Designing a minibinder against a phosphohydrolase-associated domain

A binder for this site has to cover a greasy patch while living with the charges around it. The target, a phosphohydrolase-associated domain-containing protein from Hyphomicrobiales, presents a mostly helical surface where alanine, valine, leucine and phenylalanine lie among aspartates and arginines. Burying nonpolar surface is generally favorable, whereas taking a charged group out of water is costly unless it gains a partner.

Target sequence: MFKNLYFHDSVVVRRHAADKIVQDLFDICFSDPSIMPSEWQSGCETLDDAGRARRVADYLAGMTDNYAVREHRRLFDHTPDLA

Starting binder, an 80-residue miniprotein: PEEDAERISRIQRVLMTVLLRKMIEIYERKGKKISPETIEELEQLADDAIKAAPPKNRPDFTPIVRKLFDAVEEILEKAD

Modelled complex:
Amino acid sequence: MFKNLYFHDSVVVRRHAADKIVQDLFDICFSDPSIMPSEWQSGCETLDDAGRARRVADYLAGMTDNYAVREHRRLFDHTPDLA
Amino acid sequence: PEEDAERISRIQRVLMTVLLRKMIEIYERKGKKISPETIEELEQLADDAIKAAPPKNRPDFTPIVRKLFDAVEEILEKAD
Repeated sequence: MFKNLYFHDSVVVRRHAADKIVQDLFDICFSDPSIMPSEWQSGCETLDDAGRARRVADYLAGMTDNYAVREHRRLFDHTPDLA
Repeated sequence: PEEDAERISRIQRVLMTVLLRKMIEIYERKGKKISPETIEELEQLADDAIKAAPPKNRPDFTPIVRKLFDAVEEILEKAD
């Protein structure tokens, strides 16, 4: 049942870095939508929590790894290495 | 080229996990009790959505995220 998760030990190590970057970006954008570009933050004040979570997810879904790392470095003191 | 597709899939997989976790938090704050069996069902839905993802030259993941979100909400609404 958990075969895919269990057999990816080396992927799990890389996932920890990606987990932190994505989780941090999600949390900060969810708490302060003004961090996102104006087209993404527009209308967030009228969304409930589920709607805001959806909007932030849509924004992050378009990011490349390189863009996500750069944004994390800009916004946070410590950014793990994805490579 | 496979390295690029793998990297995109990794971020998108993590994003689906993060979104799923947040939705669970939101519904728990509404008073829902979400069993481990329900969490496993939701994780399986996310894994299935990732496996059905479009080819590497289709960067828009929004329809997959929206479909998953609708299914997650339906399951969480039924939870009691």

All structures and binding outcomes here come from computer prediction, and none has been measured in the laboratory.

The starting design lays helix 1 across the target's Ala18, Val22 and Phe26, while helix 3 meets the target's Arg54 and Asp58. Each candidate adds mutations to the running best and is compared with it. Mutations always refer to the binder.

Candidate 1. Ile11Thr, Leu19Gln and Lys30Arg, all in helix 1, are together predicted to strengthen binding. Like isoleucine, Thr11 rests against the target's Val22, but it adds hydrogen bonds to the target's Asp65, which loses its salt bridge with binder Arg7. Arg30 forms salt bridges with the target's Asp48 and Asp49, where lysine had no lasting contact. Gln19 gives up most of leucine's packing on the target's Ala53 and Ala57. The new polar pairings plausibly outweigh the losses, though no single mutation can take the credit. All three enter the running best.

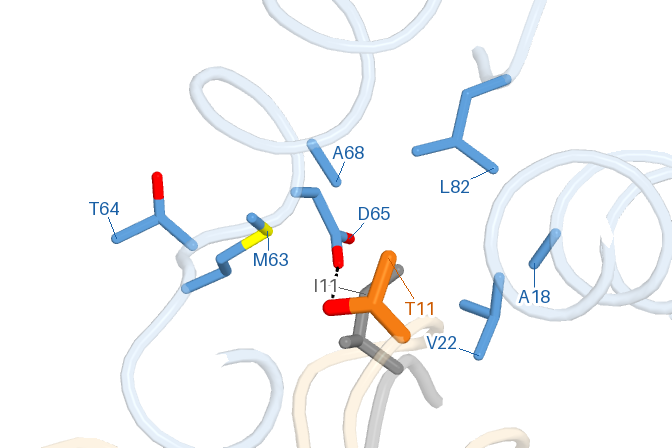
Ile11Thr near the target's Val22, Asp65 and Ala68, with the old side chain in gray, the new one in orange and target residues in blue. Each close-up shows one of several predicted models, with close polar atoms joined by dashes; the discussion ignores those that don't recur across predictions.

Candidate 2. Leu15Glu is predicted to weaken binding severely. Leucine sits in helix 1 against the target's Val22, Phe26, Leu60 and Ala61, and with glutamate no reliable bound arrangement emerges. The likely reason is that a carboxylate would have to shed its water among nonpolar groups that offer nothing in return. Leu15 stays.

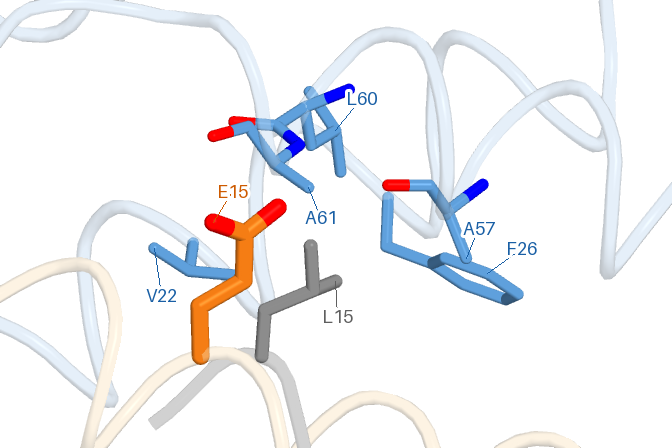
Leu15Glu with the target's Val22, Phe26, Leu60 and Ala61.

Candidate 3. Val18Ala lowers the predicted binding strength. From helix 1, valine spans the target's Val22, Gln23 and Phe26, whereas alanine only grazes Gln23. The binder shifts, and its Thr11 loses part of its hold on the target's Asp65. Valine's branches appear to fill space that helps seat the helix, and Val18 is retained.

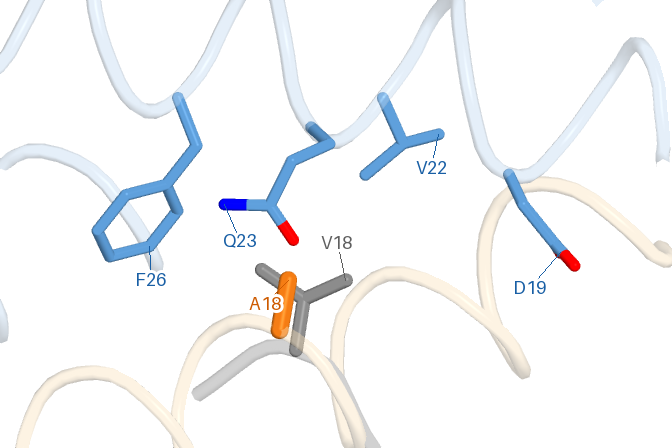
Val18Ala beside the target's Val22, Gln23 and Phe26.

Candidate 4. Val14Ala, one helical turn earlier, is predicted to strengthen binding. Alanine keeps valine's contacts with the target's Ala18 and Val22 and drops the one with Asp19. Elsewhere, binder Arg13 and Ile26 now reach the target's Arg15 and Phe30, respectively. A smaller side chain may let the helices settle together without crowding the charged aspartate. Ala14 joins the running best.

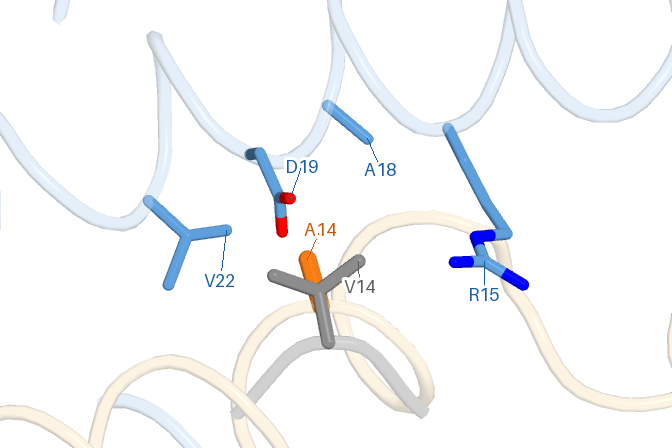
Val14Ala facing the target's Ala18, Asp19 and Val22.

Candidate 5. With Glu6Ile and Leu15Tyr, binding is expected to weaken. Position 6, in the opening loop, makes no persistent target contact in either form. Tyr15 hydrogen-bonds to the backbone of the target's Ala57 but loses leucine's contacts with Val22 and Phe26, and the binder moves. The flat ring probably fits this hollow less well than a branched chain. Neither mutation is kept.

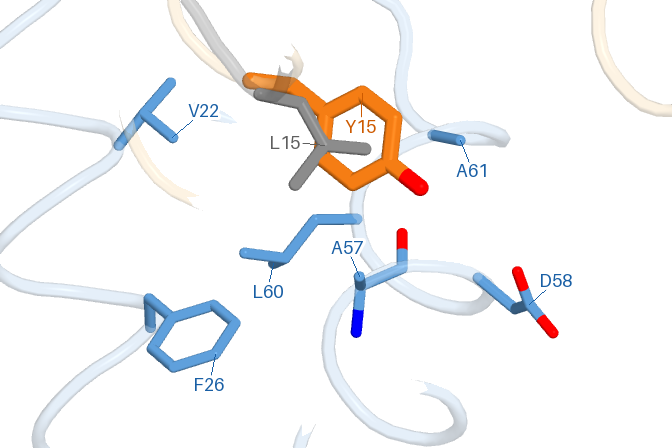
Leu15Tyr among the target's Val22, Phe26, Ala57, Leu60 and Ala61.

Candidate 6. Arg10Leu and Lys22Gly, both in helix 1, are predicted to weaken binding. Leu10 preserves a backbone hydrogen bond with the target's Asp65 but cannot form arginine's salt bridge to it. Gly22 removes the long lysine chain that lay across the target's Phe26 and Phe30. Lost aromatic cover and glycine's poor helix propensity could both contribute. The running best is unchanged.

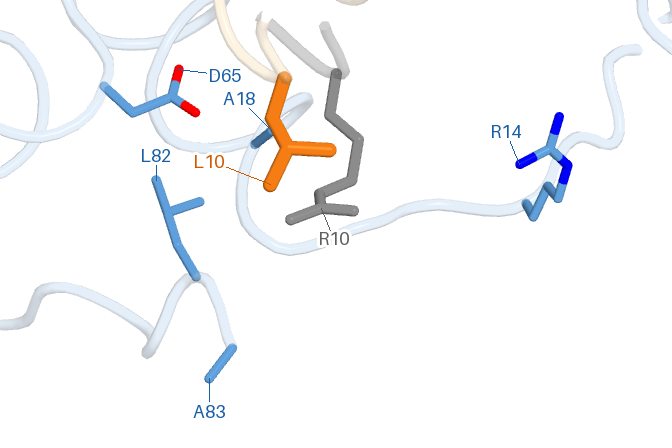
Arg10Leu near the target's Arg14, Asp65 and Leu82.

Candidate 7. Combining Arg13Phe, Leu15Phe and Phe69Ile is predicted to weaken binding greatly. Phe13 still lies against the target's Arg15, without the like-charge pairing. Phe15, much like tyrosine, loses the target's Val22 and Phe26, while Ile69 in helix 3 exchanges the target's Ala53 for Ala57. The binder is displaced. Position 15 is a reasonable suspect, although it is not tested alone here, and the set is discarded.

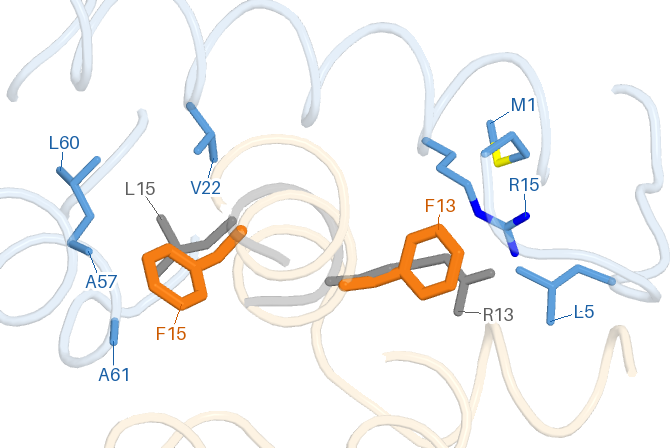
Leu15Phe and Arg13Phe with the target's Arg15, Val22, Leu60 and Ala61.

Candidate 8. Ser9Gly and Asp47Glu are predicted to strengthen binding. Gly9, in the loop before helix 1, loses serine's hydrogen bond to the target's Asp65, and position 47 in helix 2 has no regular target contact before or after. The contacts do not explain the gain. Both mutations pass into the running best.

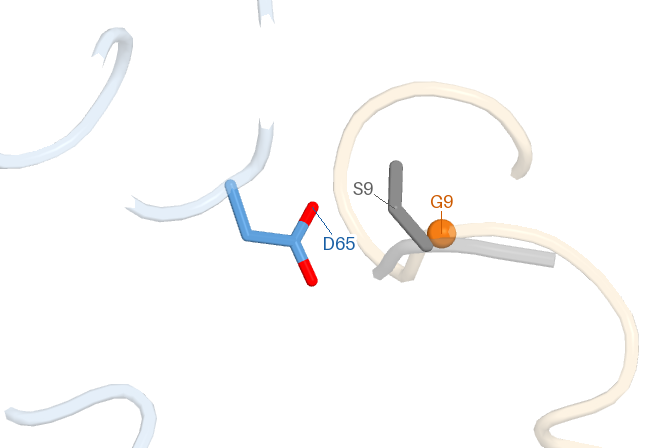
Ser9Gly next to the target's Asp65.

Candidate 9. A large loss of binding is predicted for Lys22Met with Arg30Val, and the complex can no longer be modelled with confidence. Methionine might in principle cover the target's Phe26 and Phe30 as lysine does, but valine cannot replace arginine's salt bridges to the target's Asp48 and Asp49. That makes position 30 the likelier cause, without proving it. Both original residues remain.

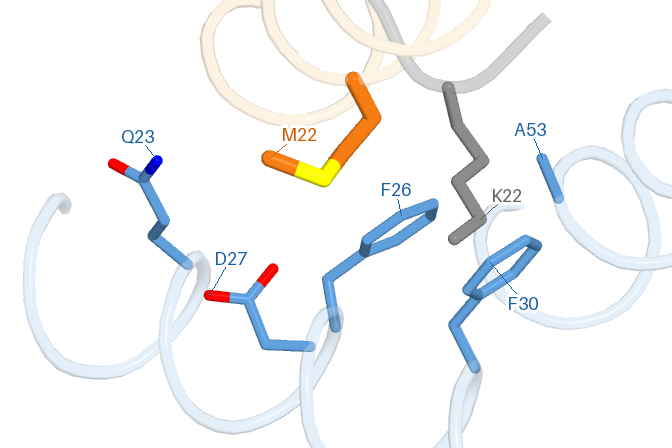
Lys22Met beside the target's Phe26, Asp27 and Phe30.

Candidate 10. Thr17Arg and Phe69Glu leave predicted binding about the same. In helix 1, where threonine had no stable contact, Arg17 pairs with the target's Asp19 but also approaches its positive Arg15. Glu69 gives up packing on the target's Ala53 and pairs with Arg54, close to the negative Asp58. Each new attraction comes with a repulsion, so the effects may cancel. The pair is not adopted.

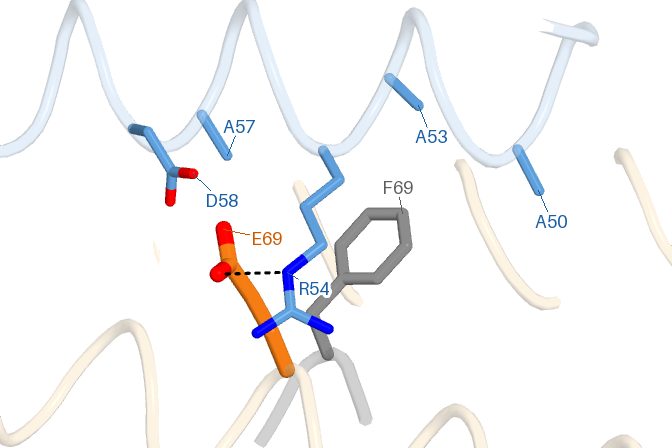
Phe69Glu near the target's Ala53, Arg54 and Asp58.

Candidate 11. Pro1Phe, Arg30Phe and Arg66Glu are expected to weaken binding sharply, and they yield no trustworthy model of the complex. Pro1, at the binder's tip, has no steady contact to lose. The arginines do: Arg30 pairs with the target's Asp48 and Asp49, and Arg66 in helix 3 with its Asp58. Removing one positive charge and reversing the other probably spoils the match to these acids. None is carried forward.

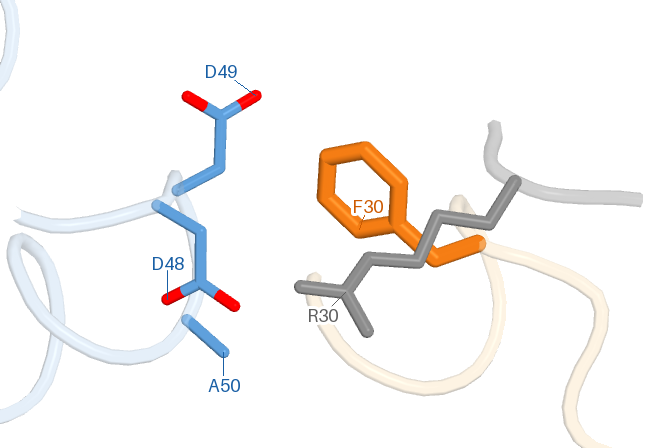
Arg30Phe with the target's Asp48, Asp49 and Ala50.

Candidate 12. Arg21Ile and Ile26Val, in helix 1, bring a steep fall in predicted binding. Ile21 trades arginine's hydrogen bond to the target's Gln23 for contact with its Phe7, and the shorter Val26 touches the target's Ala50 instead of Phe30. As the binder shifts, its Leu15 and Val18 both leave the target's Phe26. Changes at the edge thus seem able to disturb the central packing. The running best stands.

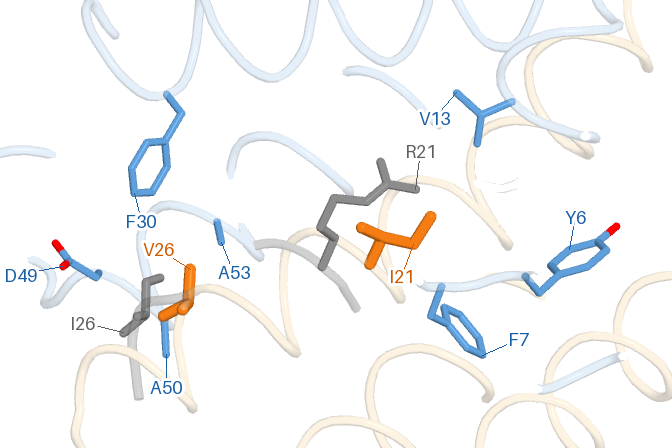
Ile26Val and Arg21Ile with the target's Phe7, Phe30, Asp49 and Ala50.

Candidate 13. Leu15Phe, Arg30Gln and Asp70Tyr are predicted to weaken binding substantially. Phe15 again misses the target's Val22 and Phe26 in a shifted complex. Neutral Gln30 only brushes the target's Asp49, and Tyr70 in helix 3 leans on the target's Arg54 where aspartate formed a salt bridge. Nonpolar fit and charge pairing suffer together, so the blame cannot be apportioned. All three are dropped.

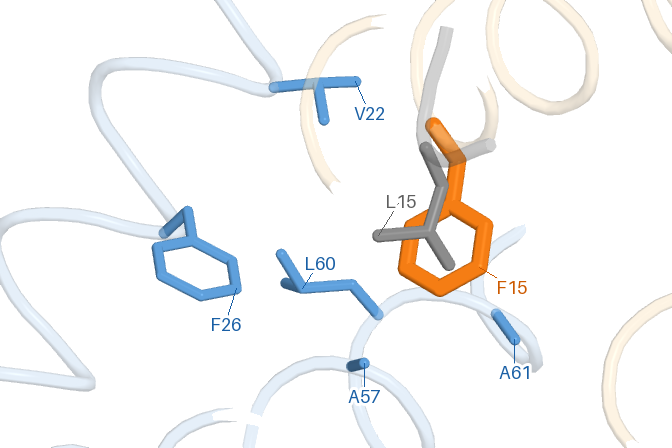
Leu15Phe among the target's Val22, Phe26, Ala57, Leu60 and Ala61.

Candidate 14. For Arg13Trp, Lys22Arg and Asp70Glu, the prediction is much weaker binding. Trp13 packs against the target's Tyr6 and Arg15, and Glu70 keeps the salt bridge to its Arg54. Arg22 gains a salt bridge to the target's Asp27 but leaves Phe30, while binder Leu15 and Met23 lose the target's Phe26 and Ala50, respectively. The new contacts may not repay that lost packing, though they hardly explain so large a drop. The set is rejected.

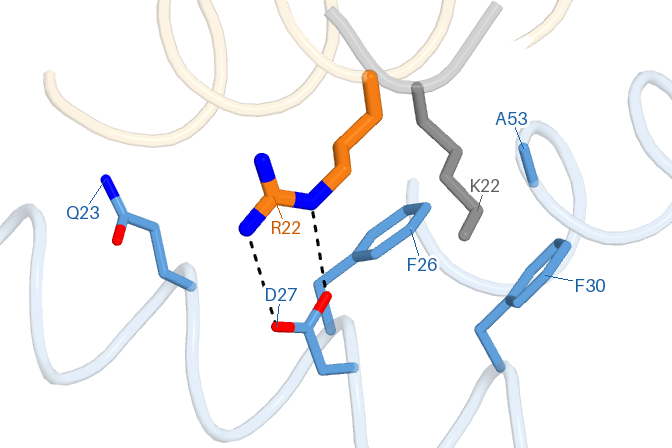
Lys22Arg beside the target's Phe26, Asp27 and Phe30.

Candidate 15. Arg13Asp with Ala14His is predicted to weaken binding. Asp13 removes a like-charge encounter with the target's Arg15 but forms no lasting contact. His14 extends beyond alanine's reach to the target's Arg15 and Asp19, while binder Arg10 loses its backbone hydrogen bond with the target's Asp65. Together with Val14Ala, this suggests that bulk at position 14 is unhelpful even when it adds contacts. Neither mutation survives.

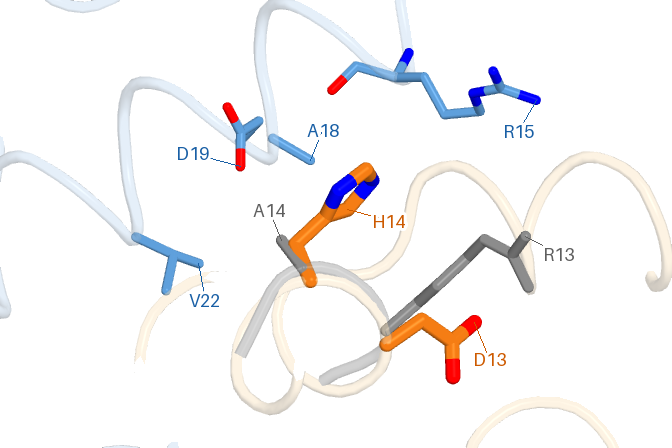
Ala14His and Arg13Asp facing the target's Arg15, Ala18, Asp19 and Val22.

Candidate 16. Thr11Phe and Arg66Ser reduce the computed binding strength. Phe11 touches the target's Val22, Asp65 and Ala68, as threonine does, but without the hydrogen bonds to Asp65. Ser66 replaces the salt bridge to the target's Asp58 with a hydrogen bond to its Arg54. Each aspartate loses a partner, which probably accounts for the decline. Thr11 and Arg66 stay.

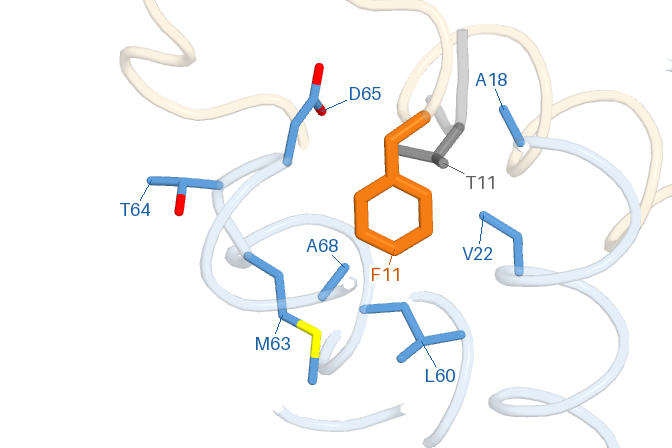
Thr11Phe near the target's Val22, Asp65 and Ala68.

Candidate 17. Predicted binding is essentially unchanged by Arg10Leu with Gln19Tyr. Leu10 keeps the backbone hydrogen bond with the target's Asp65 and removes a positive charge near its Arg14. Tyr19 packs on the target's Ala53, Arg54 and Ala57, where glutamine made only glancing contact. The binder shifts, gaining loop contacts but losing some Thr11 packing. Leucine is tolerated in this setting, hinting that Lys22Gly caused the loss in candidate 6. The running best is retained.

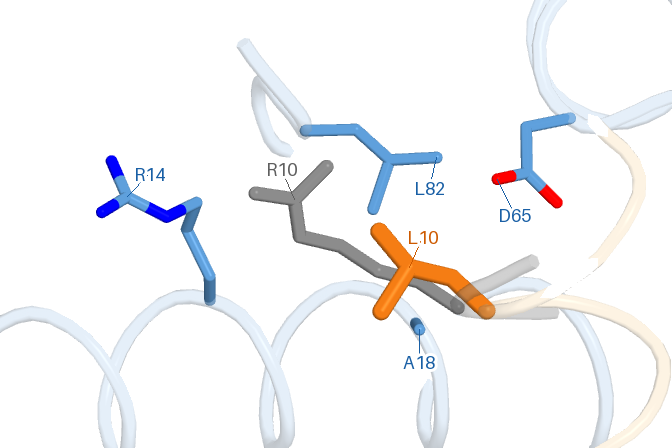
Arg10Leu with the target's Arg14, Ala18, Asp65 and Leu82.

Candidate 18. Arg10Lys, Phe61Leu and Thr62Asn are predicted to weaken binding. Lys10 behaves much like arginine beside the target's Arg14 and Asp65. In helix 3, Asn62 skims the surface as threonine does, while Leu61 nearly loses phenylalanine's contact with the target's Ala61. That lost packing is one possible cause, but the evidence is thin. The mutations are set aside.

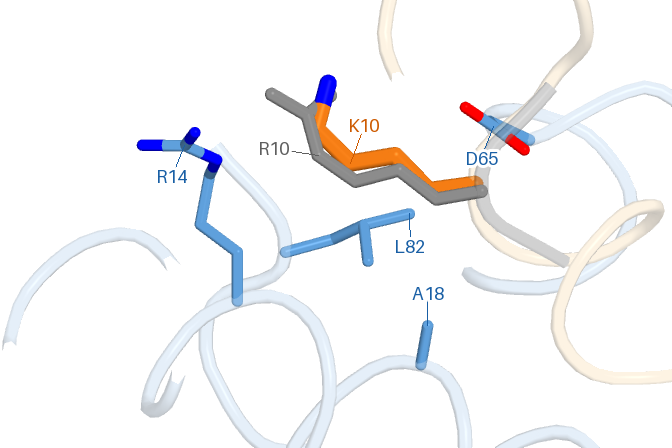
Arg10Lys near the target's Arg14, Asp65 and Leu82.

Candidate 19. On its own, Arg66His is predicted to weaken binding. Histidine still touches the target's Asp58, but through a hydrogen bond instead of a salt bridge, and binder Met23 and Ile26 lose the target's Ala50 and Phe30, respectively. Shorter and mostly neutral, histidine appears a poor substitute for a long, positive side chain, in keeping with the glutamate and serine candidates. Arg66 remains.

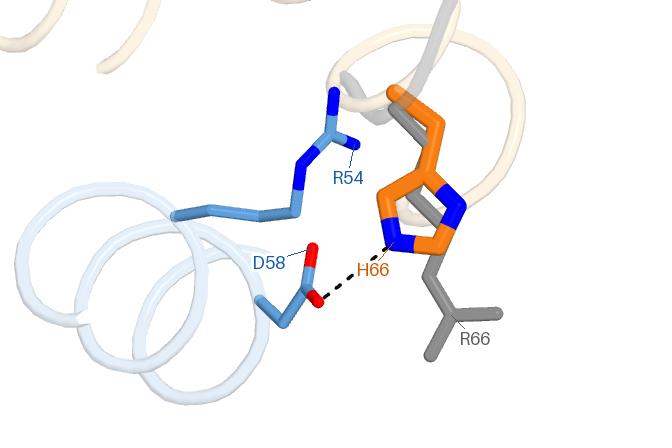
Arg66His with the target's Arg54 and Asp58.

The best design overall is candidate 8, which carries Ser9Gly, Ile11Thr, Val14Ala, Leu19Gln, Lys30Arg and Asp47Glu. It is predicted to bind far more strongly than the starting design, with a confidently modelled interface.

Final sequence: PEEDAERIGRTQRALMTVQLRKMIEIYERRGKKISPETIEELEQLAEDAIKAAPPKNRPDFTPIVRKLFDAVEEILEKAD

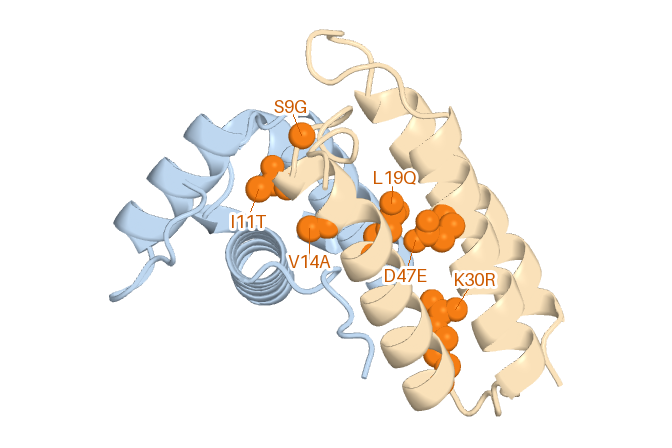
The whole final complex, with the target in pale blue, the binder in pale orange and side chains that differ from the start as orange spheres.

For this target, the predictions favor a closely fitted nonpolar center on helix 1. Single mutations support leucine at binder position 15, against the target's Val22, Phe26, Leu60 and Ala61, valine at 18 and a small alanine at 14. Combined mutations suggest keeping binder Lys22 and Ile26 over the target's Phe30.

Around that center, the predictions favor partners for the target's charges. Arginine at binder position 66, facing the target's Asp58, has the most direct support. Less direct evidence favors a small hydrogen-bonding threonine at 11 for the target's Asp65, arginine at 30 for its Asp48 and Asp49, and aspartate at 70 for its Arg54. Binder positions 10, 17, 19 and 69 appear more permissive, at least in some combinations. The changes to avoid are a charge or aromatic ring at 15, trimming at 18, bulk at 14, loss of the positive charge at 30 or 66, and new edge contacts that come at the expense of central packing.